# Redesigning a minibinder for a Rhizobium ABM domain

The target is an ABM domain-containing protein from Rhizobium, and the sequence used may be just one domain of it. The binding site spans several strands, their neighboring loops and a few helical residues. The binder has 93 residues.

Target sequence: MSQSLVKITASLTAHPGKAEELRGLLLDMAPHCRAEPGNLRWDVWRDTEMPECYVLDELYRDAEATEAHRRTPHYQAYLAKVPALADRSALILEPVALEE

Starting binder: SEYLEKRYYEILGKVRDKIKETASMPFEERYKTVEDFIEEEFERLAEDVKEGGKVPFDEESKEEIEKLKRRAQKYLFLQLGMGRNNGNDDDYN

This is the structural model for those sequences.
Amino acid sequence: MSQSLVKITASLTAHPGKAEELRGLLLDMAPHCRAEPGNLRWDVWRDTEMPECYVLDELYRDAEATEAHRRTPHYQAYLAKVPALADRSALILEPVALEE
Amino acid sequence: SEYLEKRYYEILGKVRDKIKETASMPFEERYKTVEDFIEEEFERLAEDVKEGGKVPFDEESKEEIEKLKRRAQKYLFLQLGMGRNNGNDDDYN
Repeated sequence: MSQSLVKITASLTAHPGKAEELRGLLLDMAPHCRAEPGNLRWDVWRDTEMPECYVLDELYRDAEATEAHRRTPHYQAYLAKVPALADRSALILEPVALEE
Repeated sequence: SEYLEKRYYEILGKVRDKIKETASMPFEERYKTVEDFIEEEFERLAEDVKEGGKVPFDEESKEEIEKLKRRAQKYLFLQLGMGRNNGNDDDYN
């Protein structure tokens, strides 16, 4: 019964001298991610104090959508390039119901 | 400054190595060990600036050093405190 939204918050801390290349990779990738049928949001943010740190704000319709994302050619191309560019960490999150 | 930024990335490389070296430690001990290492490295940087002629040892340099230390502490949190990283998780983007 897991038809709930999946949010991914990922950090990417660029290696020395790699911040511009990382930025370019993420910005080139964004429209492809946003075009995925199950993707609801795919945004790139940058830390205001740590300019080498980018944060991805991703939202998917469900867990199957995240699996589909990992199978895309643009994700596979990204995965091949990013280890040379950045250290990565992520949270995979589910909604918490809030009372109004 | 360009000099302090270069030193920050040198320190961050050492922090990255320290994180790898401590991979077998329990989480709380590991976090504290790396956090203490960051403190030591930035104390050394402050001493180097006080002694050297590369940048003035003034309030602006002291503030920049503190900002760079906070960046390194944020890096530690992102790598160890935030969640999954480098192949230990299923997917993070």

Every structure and binding effect described here is computed, not measured. Each candidate is built from the running best, initially the starting binder, and compared with it.

## Y to K at position 75

Binder Y75, in helix 3, packs against target T13, M50 and D87 and hydrogen-bonds to D87. The predicted consequence of swapping it for K is greatly weakened binding, so Y stays.

No reliable pose emerges. Lysine could in principle pair with D87, but its thin chain probably cannot replace the ring's broad contact with T13 and M50.

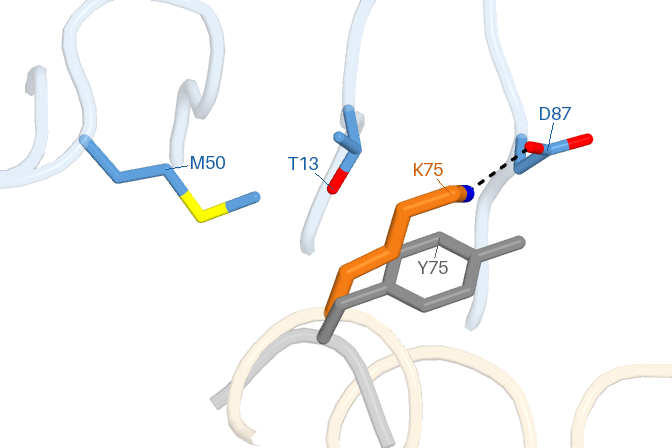
Y to K at position 75 beside target T13, M50 and D87, with the old side chain gray, the new one orange and target residues blue. These views use one predicted model apiece and draw its polar contacts as dashes; the text counts only contacts that most of the models share.

## Y to R at position 8

In helix 1, binder Y8 rests against target E52 and hydrogen-bonds to it. With R here, the modelled interface is worse than that of the running best, and the swap is dropped.

The binder cannot be placed with confidence. Although arginine complements the charge of E52, the rigid ring and its hydroxyl may fit this spot better.

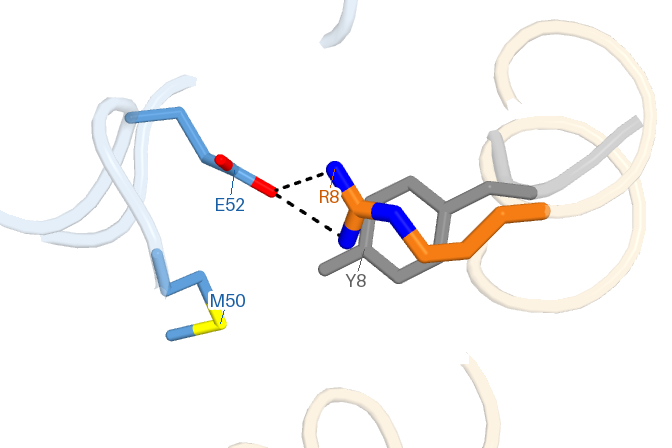
Y to R at position 8, near target M50 and E52.

## M to E at position 82

Binder M82, in the loop after helix 3, lies across target T9, A10, S11, A90 and L91. The E form is predicted to perform far worse than the running best and is set aside.

It yields no dependable pose. These strand residues are uncharged, so a carboxylate would probably lose its water without gaining a partner.

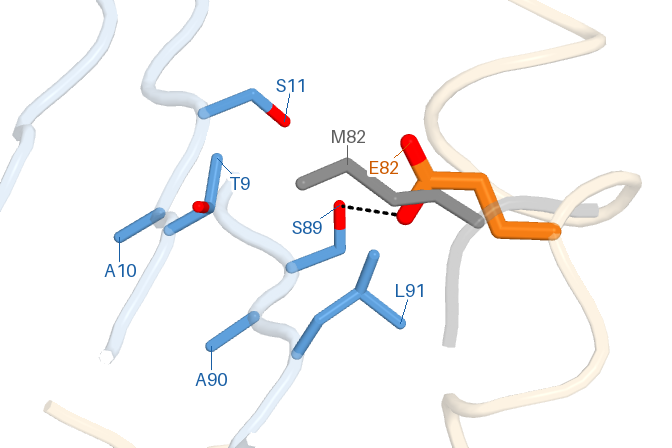
E replacing M at position 82, with target T9 to S11 and S89 to L91.

## L to Q at position 78

Binder L78, in helix 3, touches target S11 and makes a backbone hydrogen bond to S89. Relative to the running best, Q is expected to make a much poorer binder, so L remains.

The complex has no convincing pose. Glutamine is close to leucine in size, which points to its polarity as the likely problem.

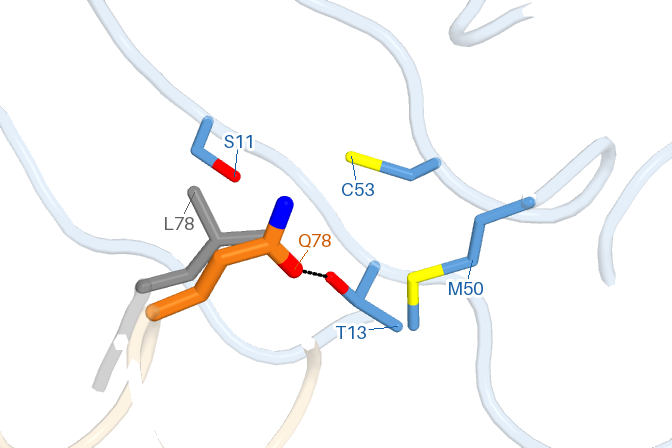
L to Q at position 78, near target S11, T13, M50 and C53.

## M to R at position 82 and Y to E at position 92

Binder M82 covers the target's strands, while Y92, in the tail, leans on target R88 and A90. If tested, this pair of swaps should come out far behind the running best. Neither is kept.

No trustworthy pose is found. Either swap could be responsible, though trouble from R82 would fit the result with E82: this patch seems unsuited to charge.

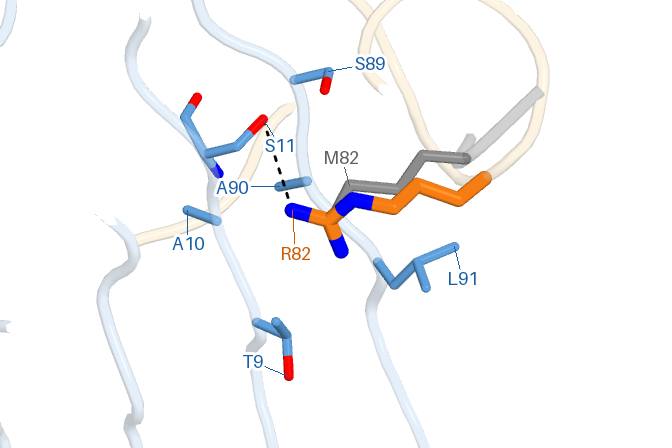
M to R at position 82, facing target T9 to S11 and S89 to L91.

## R to T at position 84

Binder R84, in the loop, hydrogen-bonds to target A90, backbone to backbone. The computed consequence of T is preserved binding, and the running best stands.

T84 only grazes target S89 and A90. The arginine side chain seems to contribute little, as might be expected when the main chain makes the contact.

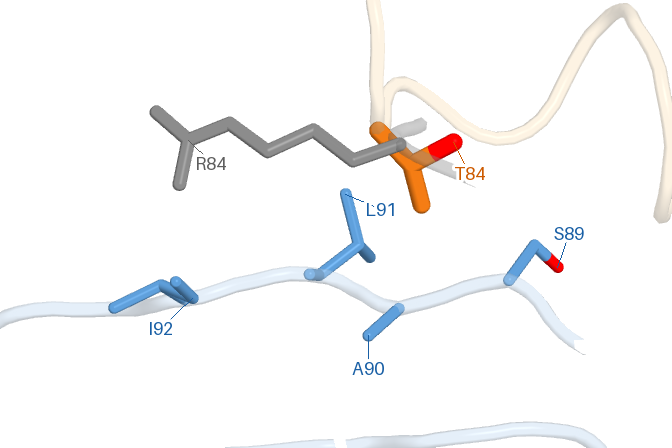
R to T at position 84, alongside target S89 to I92.

## G to S at position 83 and D to I at position 89

Both binder residues are in the loop, where G83 brushes target S89, A90 and L91, and D89 has no lasting contact. The modelled interface is about equal to that of the running best, so neither swap advances.

S83 skims target A90, I89 stays clear, and binder M82 loses contact with target A10. Both positions appear peripheral.

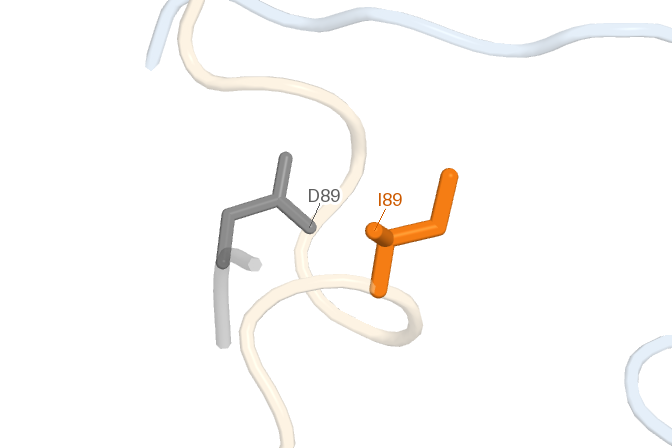
D to I at position 89, with the old binder overlaid on the new pose and no target residue near enough to draw.

## L to M at position 12 and R to H at position 71

Binder L12, in helix 1, just reaches target E52. R71, in helix 3, forms a salt bridge with E52 and packs against target E49 and M50. The doubly swapped form is predicted to perform on a par with the running best and is not adopted.

M12 makes no stable contact, and H71 retains only M50. Binder Y8 and Y9 also stop packing against E52. The contacts do not explain why these losses cost so little.

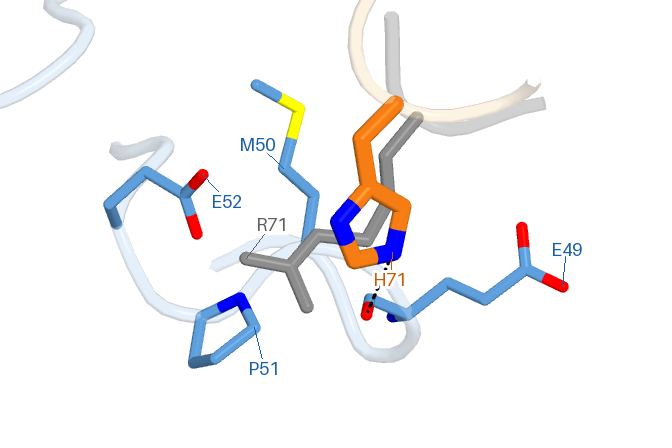
R to H at position 71, next to target E49 to E52.

## L to Y at position 78 and N to K at position 86

Binder L78 packs only against target S11, and N86, in the loop, lightly touches target D87 and R88. Together, Y and K are predicted to make a better binder, and this candidate becomes the running best.

Y78 keeps the S11 contact and the backbone bond to S89, reaches target M50, C53 and V55, and hydrogen-bonds to D47. K86 makes no persistent contact. Tyrosine is the likelier source of the gain, covering nonpolar surface while offering a hydroxyl to an acid, but neither swap is tested alone.

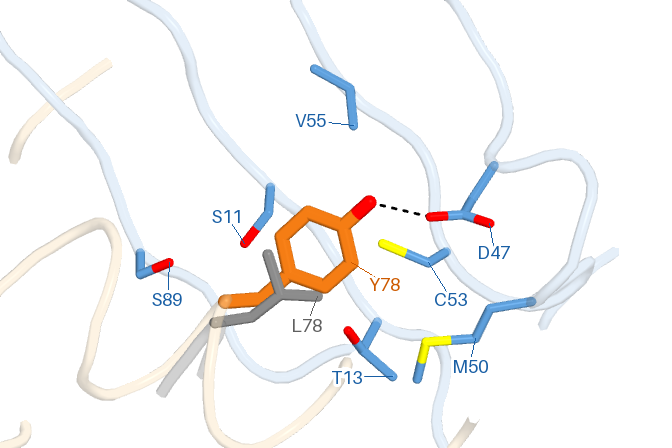
L to Y at position 78, among target S11, D47, M50, C53, V55 and S89.

## Y to R at position 78

Binder Y78 now spans target S11, M50, C53 and V55 and bonds to D47. If tested, R should fall far behind the running best, so Y is retained.

The predicted pose becomes unreliable. Any attraction to D47 is probably outweighed by placing a charge beside nonpolar side chains.

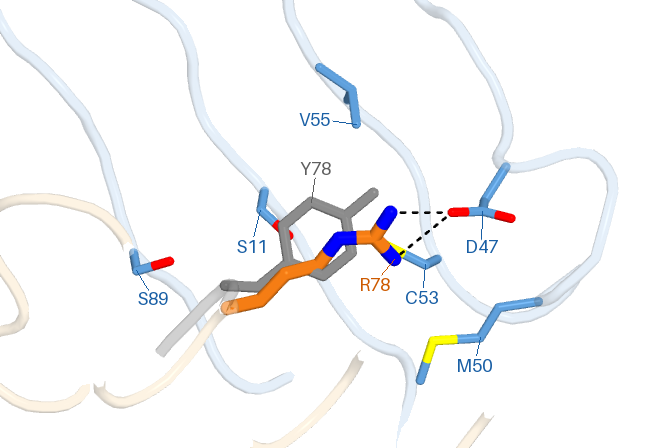
Y to R at position 78, with target D47, M50, C53 and V55.

## R to E at position 16

Binder R16, in helix 1, lies against target D87 and forms a salt bridge with it. The predicted consequence of E is weakened binding, and the swap is discarded.

E16 has no sustained contact, and binder Y75 also loses its hold on D87. Reversing the charge plausibly turns attraction into repulsion.

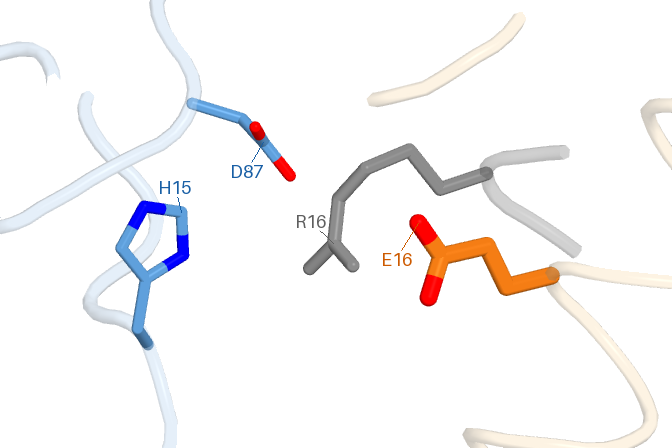
R to E at position 16, near target H15 and D87.

## Y to N at position 78

The ring of binder Y78 covers target M50, C53 and V55, and its side chain reaches D47. With N, the modelled interface is far worse than that of the running best, which stays in place.

No credible pose appears. Asparagine is probably too short to reach D47 and too polar for the surface in between.

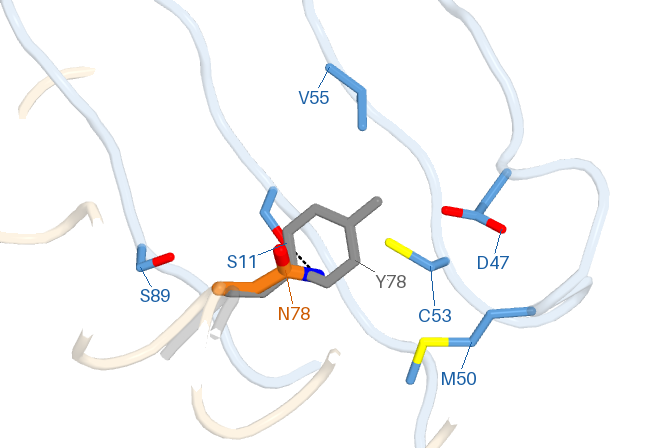
Y to N at position 78, with target S11, D47, M50, C53 and V55.

## L to R at position 12

In the running best, binder L12 makes no consistent contact with the target. The R form is predicted to perform far better and becomes the new running best.

R12 forms a salt bridge with target E52 and hydrogen-bonds to the backbone of A14. Its long, charged side chain seems to reach polar partners that L and M cannot use. Elsewhere, binder R71 gains contact with target P51 and binder Q79 bonds to T13. Binder Y75 lets go of D87, suggesting that this bond is dispensable.

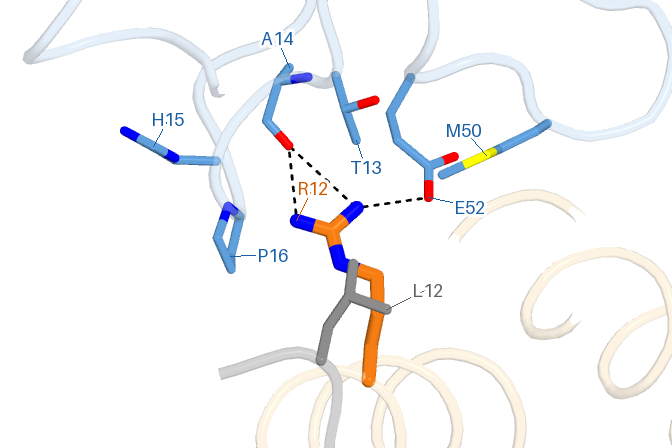
L to R at position 12, beside target A14, H15, P16 and E52.

## Y to F at position 9 and Y to L at position 78

Binder Y9, in helix 1, rests on target P16, while Y78 stretches from target S11 to D47. Relative to the running best, the two swaps are expected to make a poorer binder, so both are dropped.

F9 keeps P16 and adds target E52, but L78 holds only its backbone bond to S89. Lost packing at 78 is the likelier cause, although a part for F9 cannot be excluded.

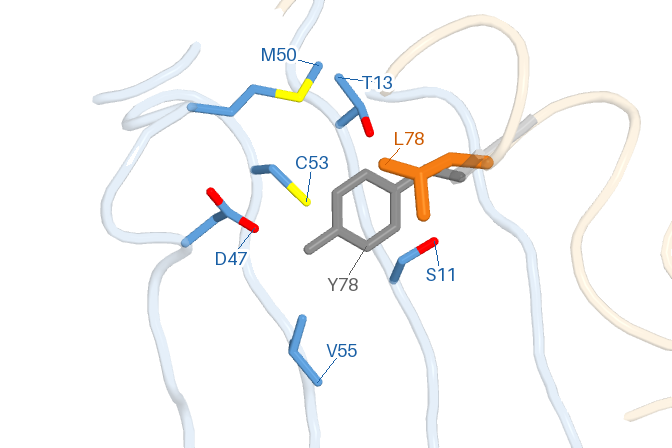
Y to L at position 78, near target S11, D47, M50, C53 and V55.

## Y to F at position 78 and D to A at position 91

Binder Y78 hydrogen-bonds to target D47 and packs beside it, and D91, in the tail, grazes target R70. If tested, this candidate should land far behind the running best. It goes no further.

F78 still touches target S11, M50 and C53 but loses D47 and V55, and A91 makes no lasting contact. The missing hydroxyl may matter. However, the candidate with L78 also lacks it and loses less, so removing D91 may share the blame.

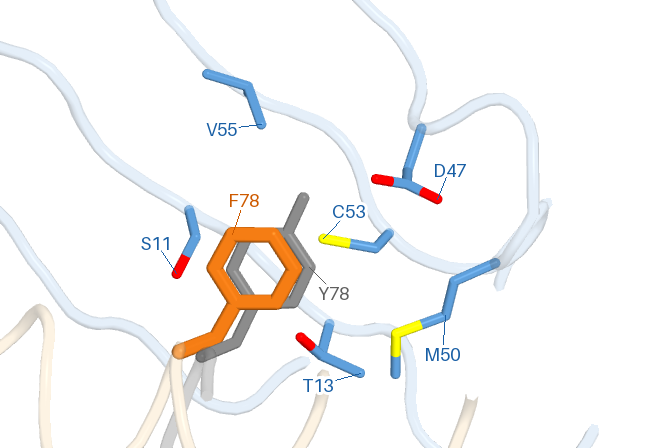
Y to F at position 78, with target S11, D47, M50, C53 and V55.

## E to K at position 47

Binder E47, in helix 2, has no regular contact with the target. The computed consequence of K is essentially unchanged binding, so E remains.

K47 likewise stays away from the target, which probably explains why the charge reversal is tolerated.

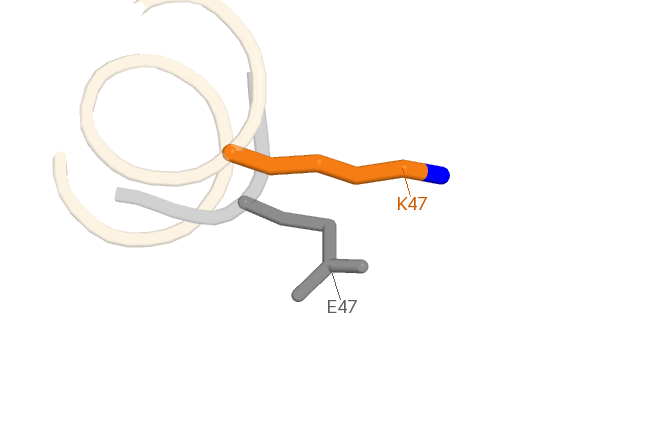
E to K at position 47, with no target residue close enough to draw.

## Y to K at position 78 and N to W at position 93

Binder Y78 occupies the patch around target M50 and D47. N93, the terminal residue, touches target A10, hydrogen-bonds to E58 and makes a backbone bond to R88. With K and W, the modelled interface is far worse than that of the running best, and neither is kept.

K78 forms a salt bridge with D47, bonds to target S11 and touches M50 and C53. W93 packs against target A10, L12 and R88 but loses both hydrogen bonds. Either swap could be costly, and the new salt bridge does not rescue the pair.

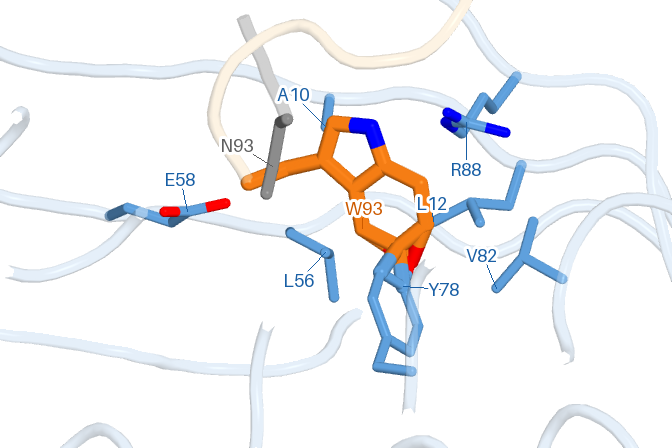
N to W at position 93, among target A10, L12, E58 and R88.

## M to F at position 82

In the running best, binder M82 covers target T9, A10, S11, S89, A90 and L91. The F form is predicted to perform better and takes over as the running best.

F82 touches the same residues except A90. Binder R84 regains its backbone bond to A90, and binder Q79 shifts from target T13 to D87. A flat, rigid ring may sit better on these uncharged strands than flexible methionine does.

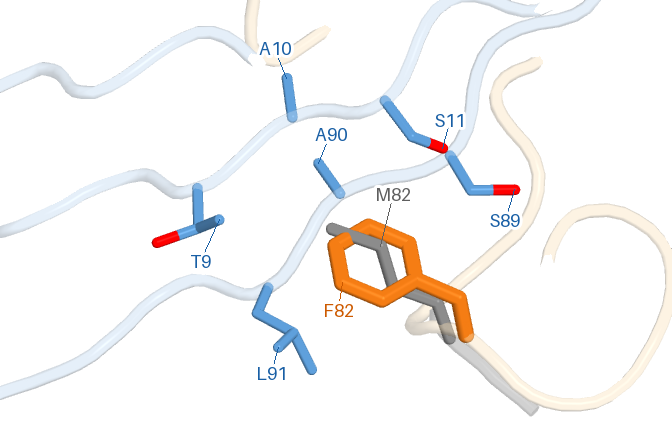
M to F at position 82, against target T9 to S11 and S89 to L91.

## The final design

The best design overall carries four swaps: L to R at position 12, L to Y at position 78, M to F at position 82 and N to K at position 86. It is predicted to bind far better than the starting binder, with a confidently modelled interface.

Final binder: SEYLEKRYYEIRGKVRDKIKETASMPFEERYKTVEDFIEEEFERLAEDVKEGGKVPFDEESKEEIEKLKRRAQKYLFYQLGFGRNKGNDDDYN

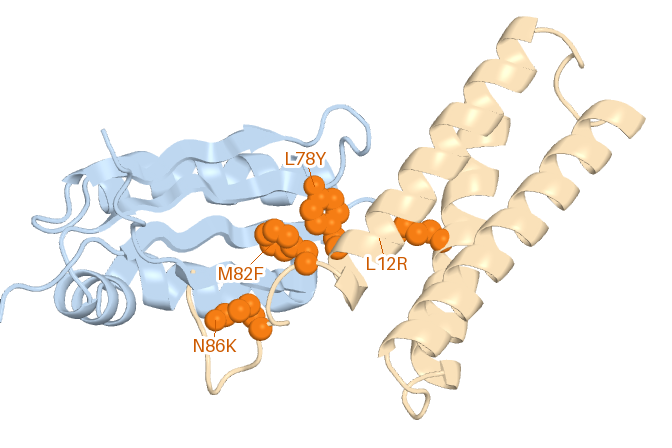
The final complex, with the target pale blue, the binder pale orange and side chains that differ from the start as orange spheres.

## What this target wants from a binder

The predictions favor aromatic side chains at three central binder positions: Y75 against target T13 and M50, Y78 across M50 and C53 with a hydrogen bond to D47, and F82 on the strands between T9 and L91. Every candidate with a charged residue or an amide at one of these positions fares far worse, even when a salt bridge forms.

Around this center, the predictions favor positive charge facing the target's acids, most clearly binder R12 at target E52, and also R16 near D87. Binder R70 and K74 pair with target E49 and D47 in the final model, though neither is varied. Charge alone does not suffice, since position 8 prefers Y to R beside E52.

Binder positions 47, 83, 84 and 89 tolerate the swaps tried, as does 71 in a paired swap. The changes to avoid, according to the predictions, are an acid at position 16 and the loss of the rings at 8, 75 and 78.